A nanobody against archaeal DNA polymerase subunit beta

This site on archaeal DNA polymerase subunit beta sets exposed aromatic side chains among charged ones, beside a strand with backbone groups available for hydrogen bonding. The problem for a binder is to cover the nonpolar surface without leaving buried polar groups unpaired. All structures here are modeled, and every effect on binding is a prediction drawn from them.

Target sequence: MVRRETLRKNFAFLEDRVLGILLYGSRVHESITSRSDNDICIVIGRRDPSLMQEIYEAVWRTIDVRGLNLDVKVFEELPLHIQVSIIHHHELLLSKNTSDLYEYFYMYRKRWKDQKHRQKLSKEEKQRLLRK

Starting nanobody: QVQLQESGGGLVQAGGSLRLSCAASGTSFRFNLMGWYRQAPGKERELVAGITSRGVTFYADSVKSRFTISRDNAKNTVYLQMNSLKPEDTAVYYCAATGPGSLTFQYWGQGTQVTVSS

The two are predicted to dock like this:
């Protein structure tokens, strides 16, 4: 098990280049039940290809993802329903400006509400999705 | 079940070239990252090259300028063109891939041997 302090040290080099780094539970990964001791989500804060390249390279070169048994995800690359789930259920590991992070999260929650308003599940489809 | 299958390995003389291919099957999603790792006898597995779904590439310093990674997103296939091969490049080469939004390589091929004779 990797302690939060160890995780903060390993990810500290990103603090000035990303909007936040989150720790979140395996409930977001319910379709992956075999492992996931430390689920990390990097919130870049924008869809800038050059910055994303820097972050990807920096993680590869700096963090022993395999040795620390980490599952590292990039927030901006995730489907919206997973993004919203992470927004609702996470622990903040690092963030230089929590207010900016919260404002960024608000945009995704707004998109989700708008998308849900346009999309409906039929009763039959909803019942097929439930596993009781 | 996701499966990755490498091909194109073999024996080659120093200075020669090889092209590795890795085809994916058993997936309904596009991988975020695809890449190549290698493991020489007595050494730890190391990153050789990676490529994002947007075509952004990364290389280990030891292979930069000699190796070129590319991918075909429609086929979920990744390629490694290896030029100017050296005996030090001798290793088992593994194809690897990450799931959507992930930087953690979850999917691995069985490996293909590359042997560079002097």

Numbering is sequential along each chain and follows no antibody scheme. All mutations are in the nanobody. Each mutant is built on and compared with the template, the best design so far, which is initially the starting nanobody.

1. F58W enlarges CDR2 Phe58, which rests on the target's Gln53, Tyr56, Glu57 and Trp60. The mutation is likely detrimental to binding. The mutant cannot be placed reliably, perhaps because an indole is too bulky against this helix.

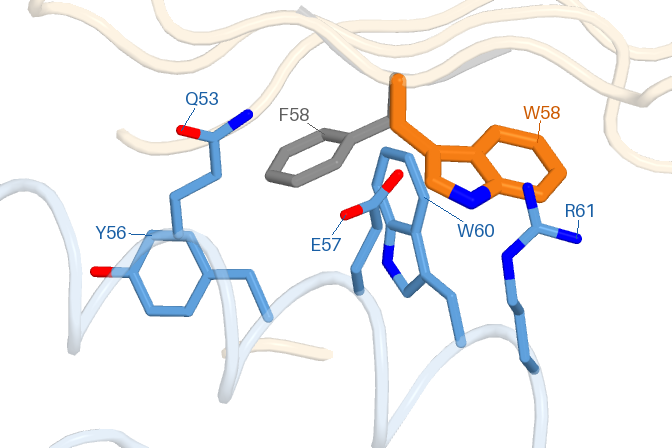
F58W laid onto the template's pose near target Gln53, Tyr56, Glu57, Trp60 and Arg61, with the old side chain gray, the new one orange and target residues blue. These views use one predicted model apiece and draw its polar contacts as dashes; the text counts only contacts that most of the models share.

2. N32K replaces CDR1 Asn32, which grazes the target's Glu77. The mutant is predicted to underperform the template. Lysine might have paired with the glutamate, but no dependable pose emerges, and the contacts offer no explanation.

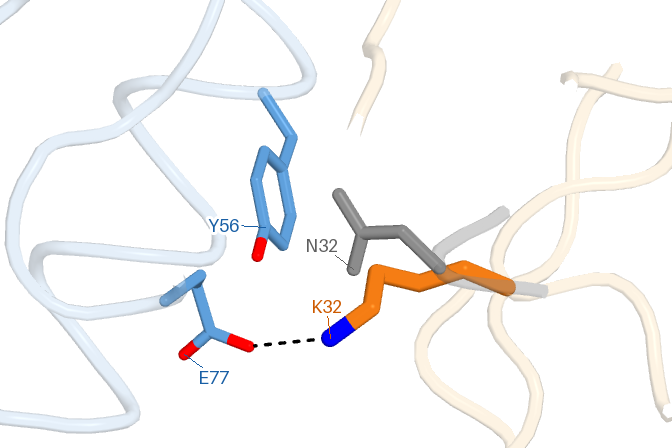
N32K with target Tyr56 and Glu77.

3. G101D alters CDR3 Gly101, whose backbone hydrogen-bonds with that of the target's Val74. Predicted affinity declines sharply, and the pose is uncertain. A carboxylate may be poorly suited to the neighborhood of the target's Glu77 and Leu78.

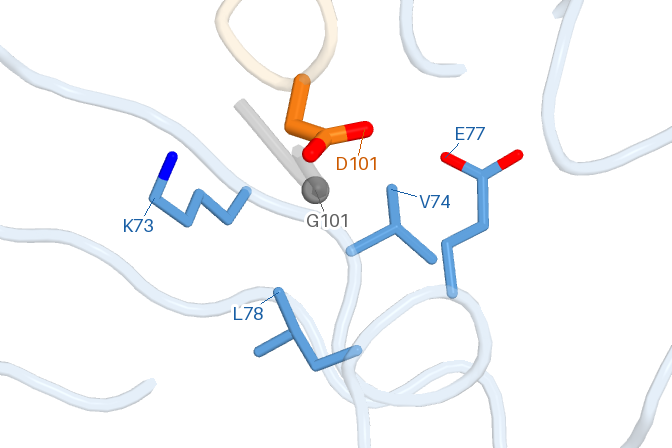
G101D with target Lys73, Val74, Glu77 and Leu78.

4. S102Q lengthens CDR3 Ser102, which hydrogen-bonds to the backbone of the target's Val72. As a result, computed affinity decreases steeply. No reliable complex is obtained; glutamine may be too long to reproduce the serine's close-range bond.

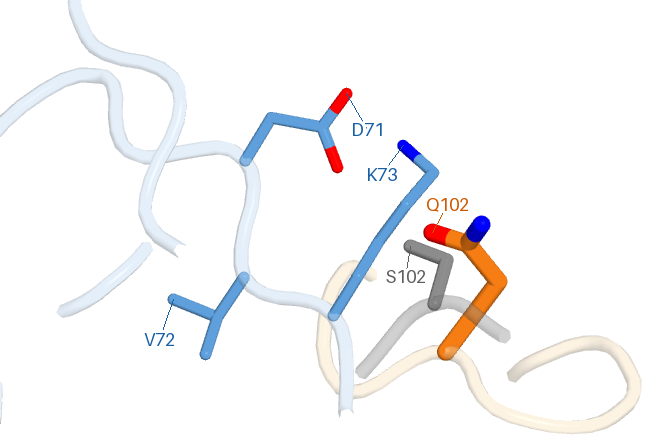
S102Q with target Asp71, Val72 and Lys73.

5. P100D replaces CDR3 Pro100, in marginal contact with the target's Lys73 and Leu78. The mutant shows reduced predicted binding and no well-defined pose. Such light contacts do not explain the loss, though this loop's conformation may be disturbed.

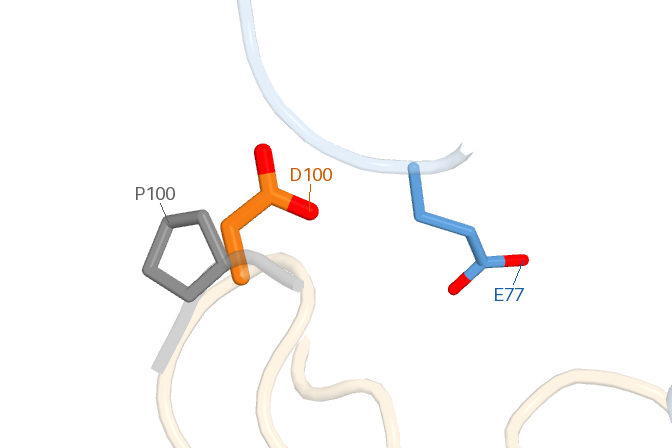
P100D with target Glu77.

6. I51F, R54M and G101E are combined. In CDR2, Ile51 brushes the target's Trp60, and Arg54 forms a salt bridge with target Glu77 while lying near the like-charged Arg47; Gly101 pairs with the target's Val74 backbone. The set is likely very detrimental to binding, and the pose is unresolved. An acid at 101 recalls mutant 3, but removing the salt bridge or enlarging residue 51 could also contribute.

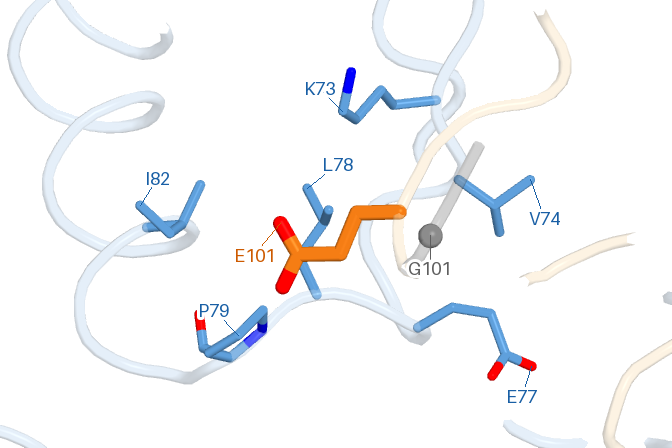
G101E laid onto the template's pose near target Lys73, Val74, Glu77, Leu78, Pro79 and Ile82.

7. S102V removes the serine hydroxyl that bonds to the target's Val72 backbone. The mutant is predicted to fall far short of the template and has no trustworthy pose. With mutant 4, this suggests that the position needs a side chain both small and polar.

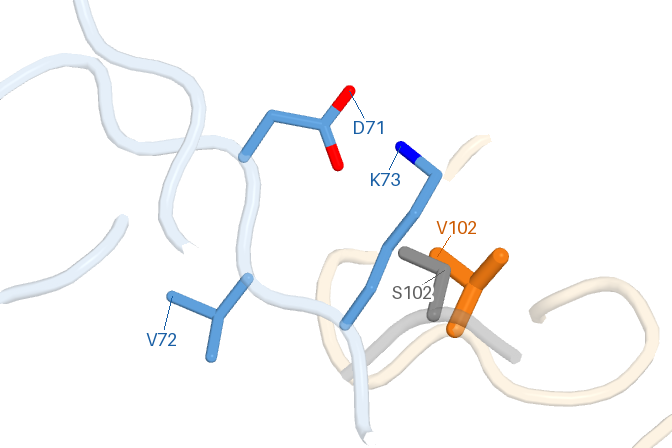
S102V with target Asp71, Val72 and Lys73.

8. N32G, F58Y and S102N change the residues that respectively skim the target's Glu77, lie on its Tyr56–Trp60 helix and bond to its Val72 backbone. Predicted affinity shows a large decline, with no credible placement. Loss of Ser102 is a plausible cause, but no mutation is isolated.

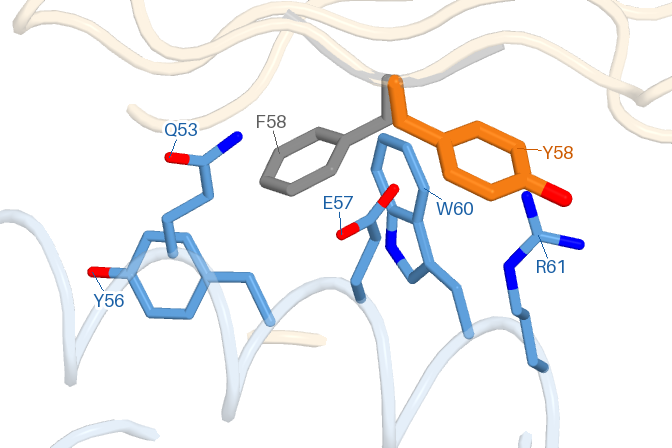
F58Y laid onto the template's pose near target Gln53, Tyr56, Glu57, Trp60 and Arg61.

9. T104I replaces CDR3 Thr104, which contacts the target's Val65 and Asp71 and hydrogen-bonds to the Leu70 and Val72 backbone. Computed affinity decreases greatly, and the pose is indeterminate. Isoleucine keeps the branching but lacks the hydroxyl, pointing to the hydrogen bonds as the important feature.

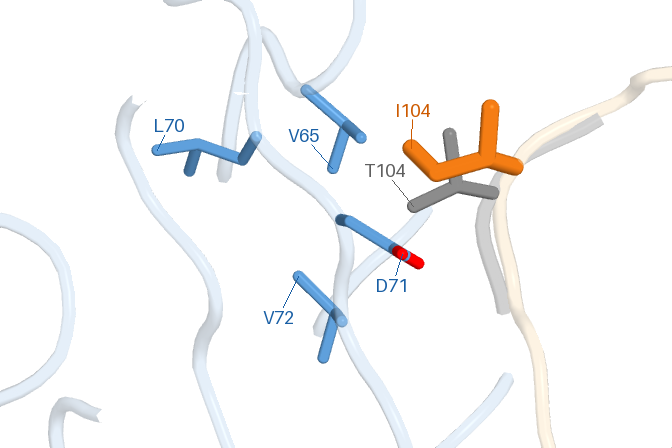
T104I with target Val65, Leu70, Asp71 and Val72.

10. L33N makes a polar residue of CDR1 Leu33, which sits against the target's Tyr56 and Trp60. The mutant shows improved predicted binding and becomes the template. Asn33 retains only Trp60. Nanobody Leu103 now also reaches Trp60, while Phe58 exchanges target Tyr56 for Arg61. The smaller amide may let its neighbors settle around the tryptophan.

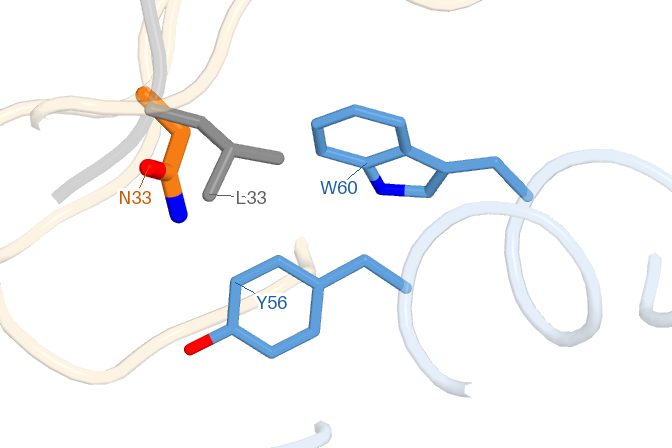
L33N with target Tyr56 and Trp60.

11. T52S, F58I and Q106R come together. CDR2 Thr52 touches the target's Tyr56 and Trp60, Phe58 covers Glu57, Trp60 and Arg61, and CDR3 Gln106 hydrogen-bonds to target Asp71. The set is likely beneficial for binding and is carried forward. Ser52 keeps Tyr56, Ile58 spans Gln53, Tyr56, Glu57 and Trp60, and Arg106 forms a salt bridge with target Asp37 and takes over Thr104's bond to the Leu70 backbone. Nanobody Leu47 and Val56 gain contact with target Arg61 and Tyr56, respectively. Better fit and the new charge pair may both help, but their shares cannot be separated.

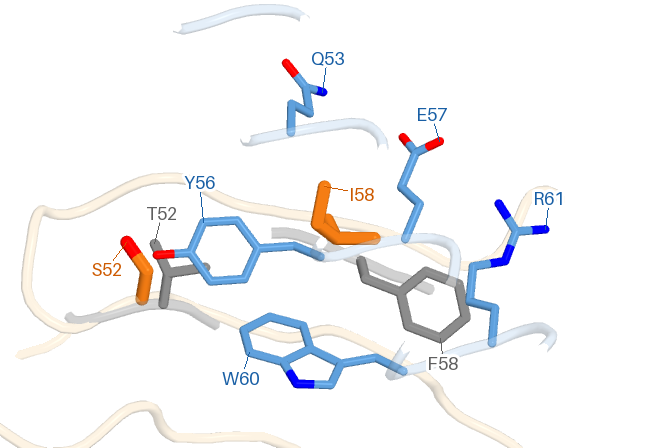
F58I and T52S with target Gln53, Tyr56, Glu57, Trp60 and Arg61.

12. S52M extends Ser52, which lies against the target's Tyr56. The mutant is predicted to underperform the template by a wide margin. Met52 touches Trp60 as well, but nanobody Leu47 and Val56 lose the contacts just gained, suggesting that the long side chain displaces its neighbors.

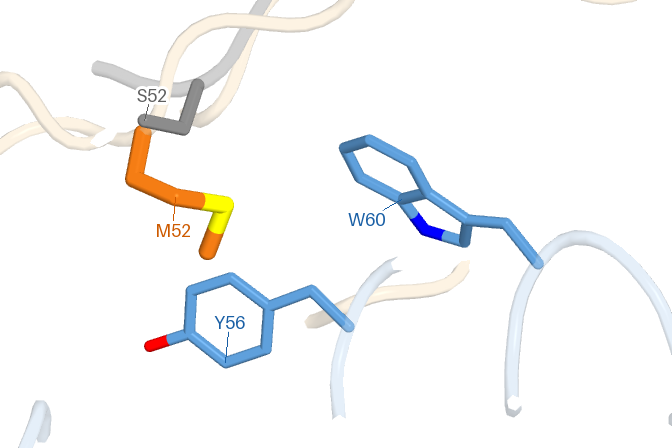
S52M with target Tyr56 and Trp60.

13. N33L restores leucine in place of Asn33, which contacts the target's Trp60. Predicted affinity declines markedly. Leu33 also meets Trp60, but nanobody Ile58 leaves target Gln53 and Tyr56, and Leu47 leaves Arg61. Consistent with mutant 10, leucine seems to interfere with the surrounding packing.

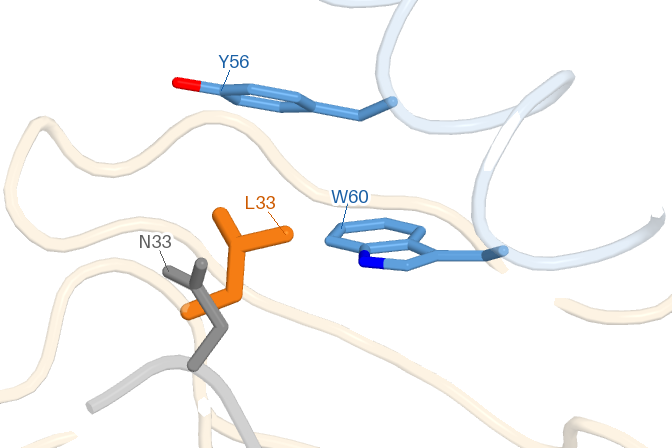
N33L with target Tyr56 and Trp60.

14. I51L, I58T and T104G affect a glancing contact with the target's Trp60, broad coverage of its helix and a bond to its Val72 backbone, respectively. Computed affinity decreases substantially. Leu51 remains peripheral. Thr58 hydrogen-bonds to target Arg61 but gives up Gln53 and Tyr56, and nanobody Asp61 loses its salt bridge to that arginine. Gly104 only skirts target Val65 and Val72. The missing hydroxyl at 104 would fit mutant 9, although reduced packing at 58 may also matter.

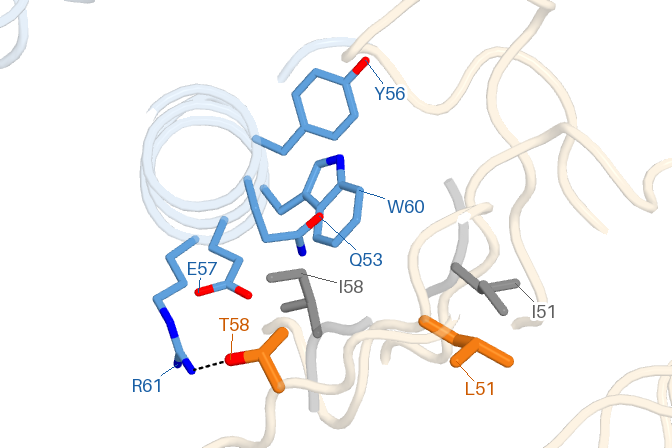
I58T and I51L with target Gln53, Tyr56, Glu57, Trp60 and Arg61.

15. G101Y adds an aromatic ring at Gly101, which in this template only grazes the target's Lys73 and Leu78. The mutant shows improved predicted binding and is adopted as the template. Tyr101 lies against target Lys73, Leu78, Pro79 and Ile82, although nanobody Asp61 loses its salt bridge with Arg61. The ring probably covers a largely nonpolar patch left open by glycine, so the earlier acids more likely suffered from charge than from size.

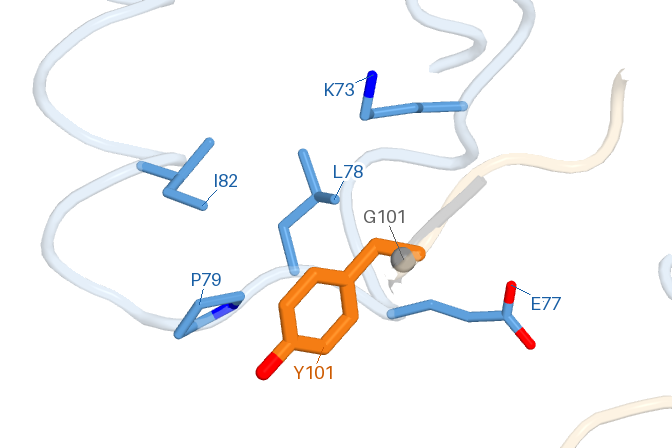
G101Y with target Lys73, Glu77, Leu78, Pro79 and Ile82.

16. S52M is repeated on the Tyr101 template, where Ser52 still contacts the target's Tyr56. It is likely detrimental to binding, though less severely than before. Met52 touches Gln53 and Tyr56, and framework Arg45 approaches the like-charged target Arg66. Added contact again fails to help, supporting a preference for a small residue.

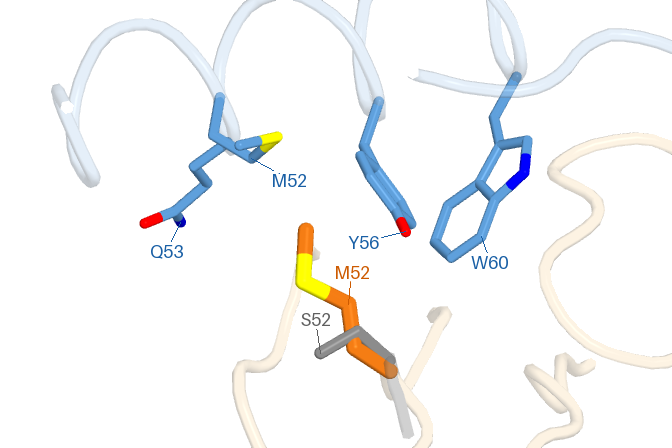
S52M with target Met52, Gln53, Tyr56 and Trp60.

17. P100E replaces Pro100, now in faint contact with the target's Lys73 alone. The mutant is predicted roughly to match the template, which is retained. Glu100 is equally peripheral and forms no salt bridge. The contrast with mutant 5 could reflect side-chain length or the different template.

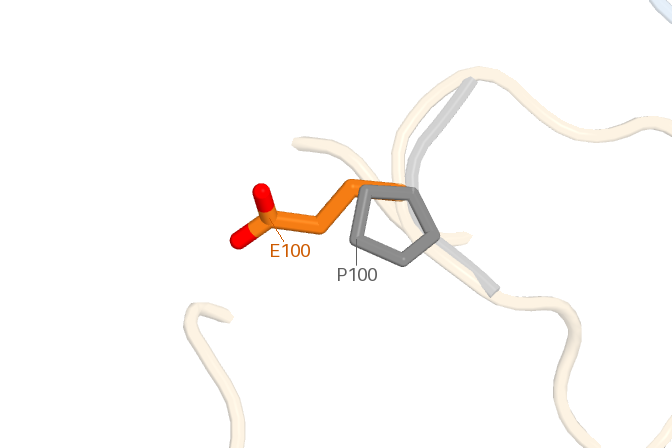
P100E, with no target residue near enough to draw.

18. L103F enlarges CDR3 Leu103, which nestles among the target's Ile55, Tyr56, Val59, Val72 and Val74, with backbone hydrogen bonds to Trp60 and Val72. The mutant shows greatly reduced predicted binding. Phe103 keeps those bonds but trades packing against Ile55, Val59 and Val72 for Trp60 and Glu77, and nanobody Tyr101 loses target Lys73. The ring apparently cannot enter the pocket as deeply as leucine.

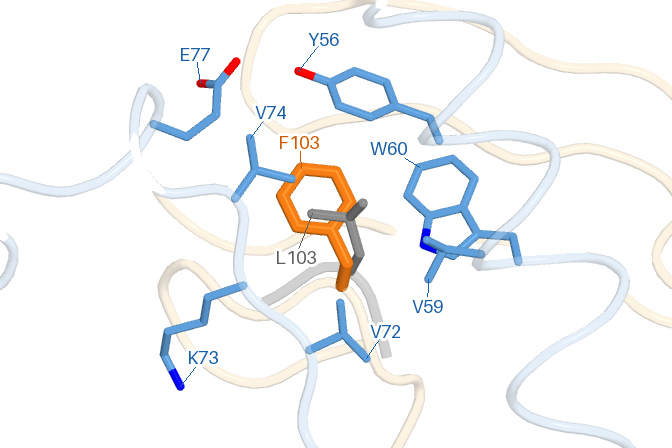
L103F with target Tyr56, Val59, Trp60, Val72, Lys73, Val74 and Glu77.

The best design is mutant 15, carrying L33N, T52S, F58I, G101Y and Q106R. It is predicted to bind far better than the starting nanobody, with a confidently modeled interface.

Final sequence: QVQLQESGGGLVQAGGSLRLSCAASGTSFRFNNMGWYRQAPGKERELVAGISSRGVTIYADSVKSRFTISRDNAKNTVYLQMNSLKPEDTAVYYCAATGPYSLTFRYWGQGTQVTVSS

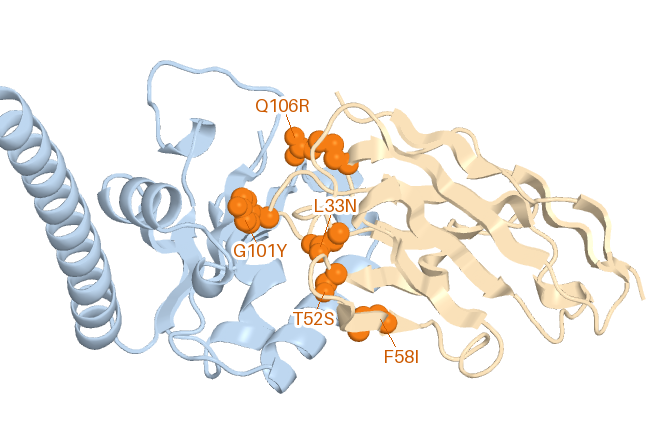
The final complex, with the target pale blue, the nanobody pale orange and side chains that differ from the start as orange spheres.

The predictions favor a CDR3 that follows the target's strand and fills the adjoining pocket. Leucine suits position 103, between helix and strand, flanked by the small hydroxyl-bearing Ser102 and Thr104, which in the final model bond to target Asp71 and the Val72 backbone. An uncharged aromatic at 101 covers the target's Leu78, Pro79 and Ile82. Around target Tyr56 and Trp60, the models favor compact side chains: asparagine at 33 and serine at 52, with nanobody Leu47 and Phe105 also contacting the tryptophan. Ile58 on this helix and Arg106 opposite target Asp37 belong to the favored design, although neither is tested alone.

The predictions disfavor an acid at 101, replacement of the hydroxyl residues at 102 or 104, phenylalanine at 103, leucine at 33, methionine at 52 and tryptophan at 58. Extra bulk appears useful on the open patch beside position 101, and costly where the interface already fits closely.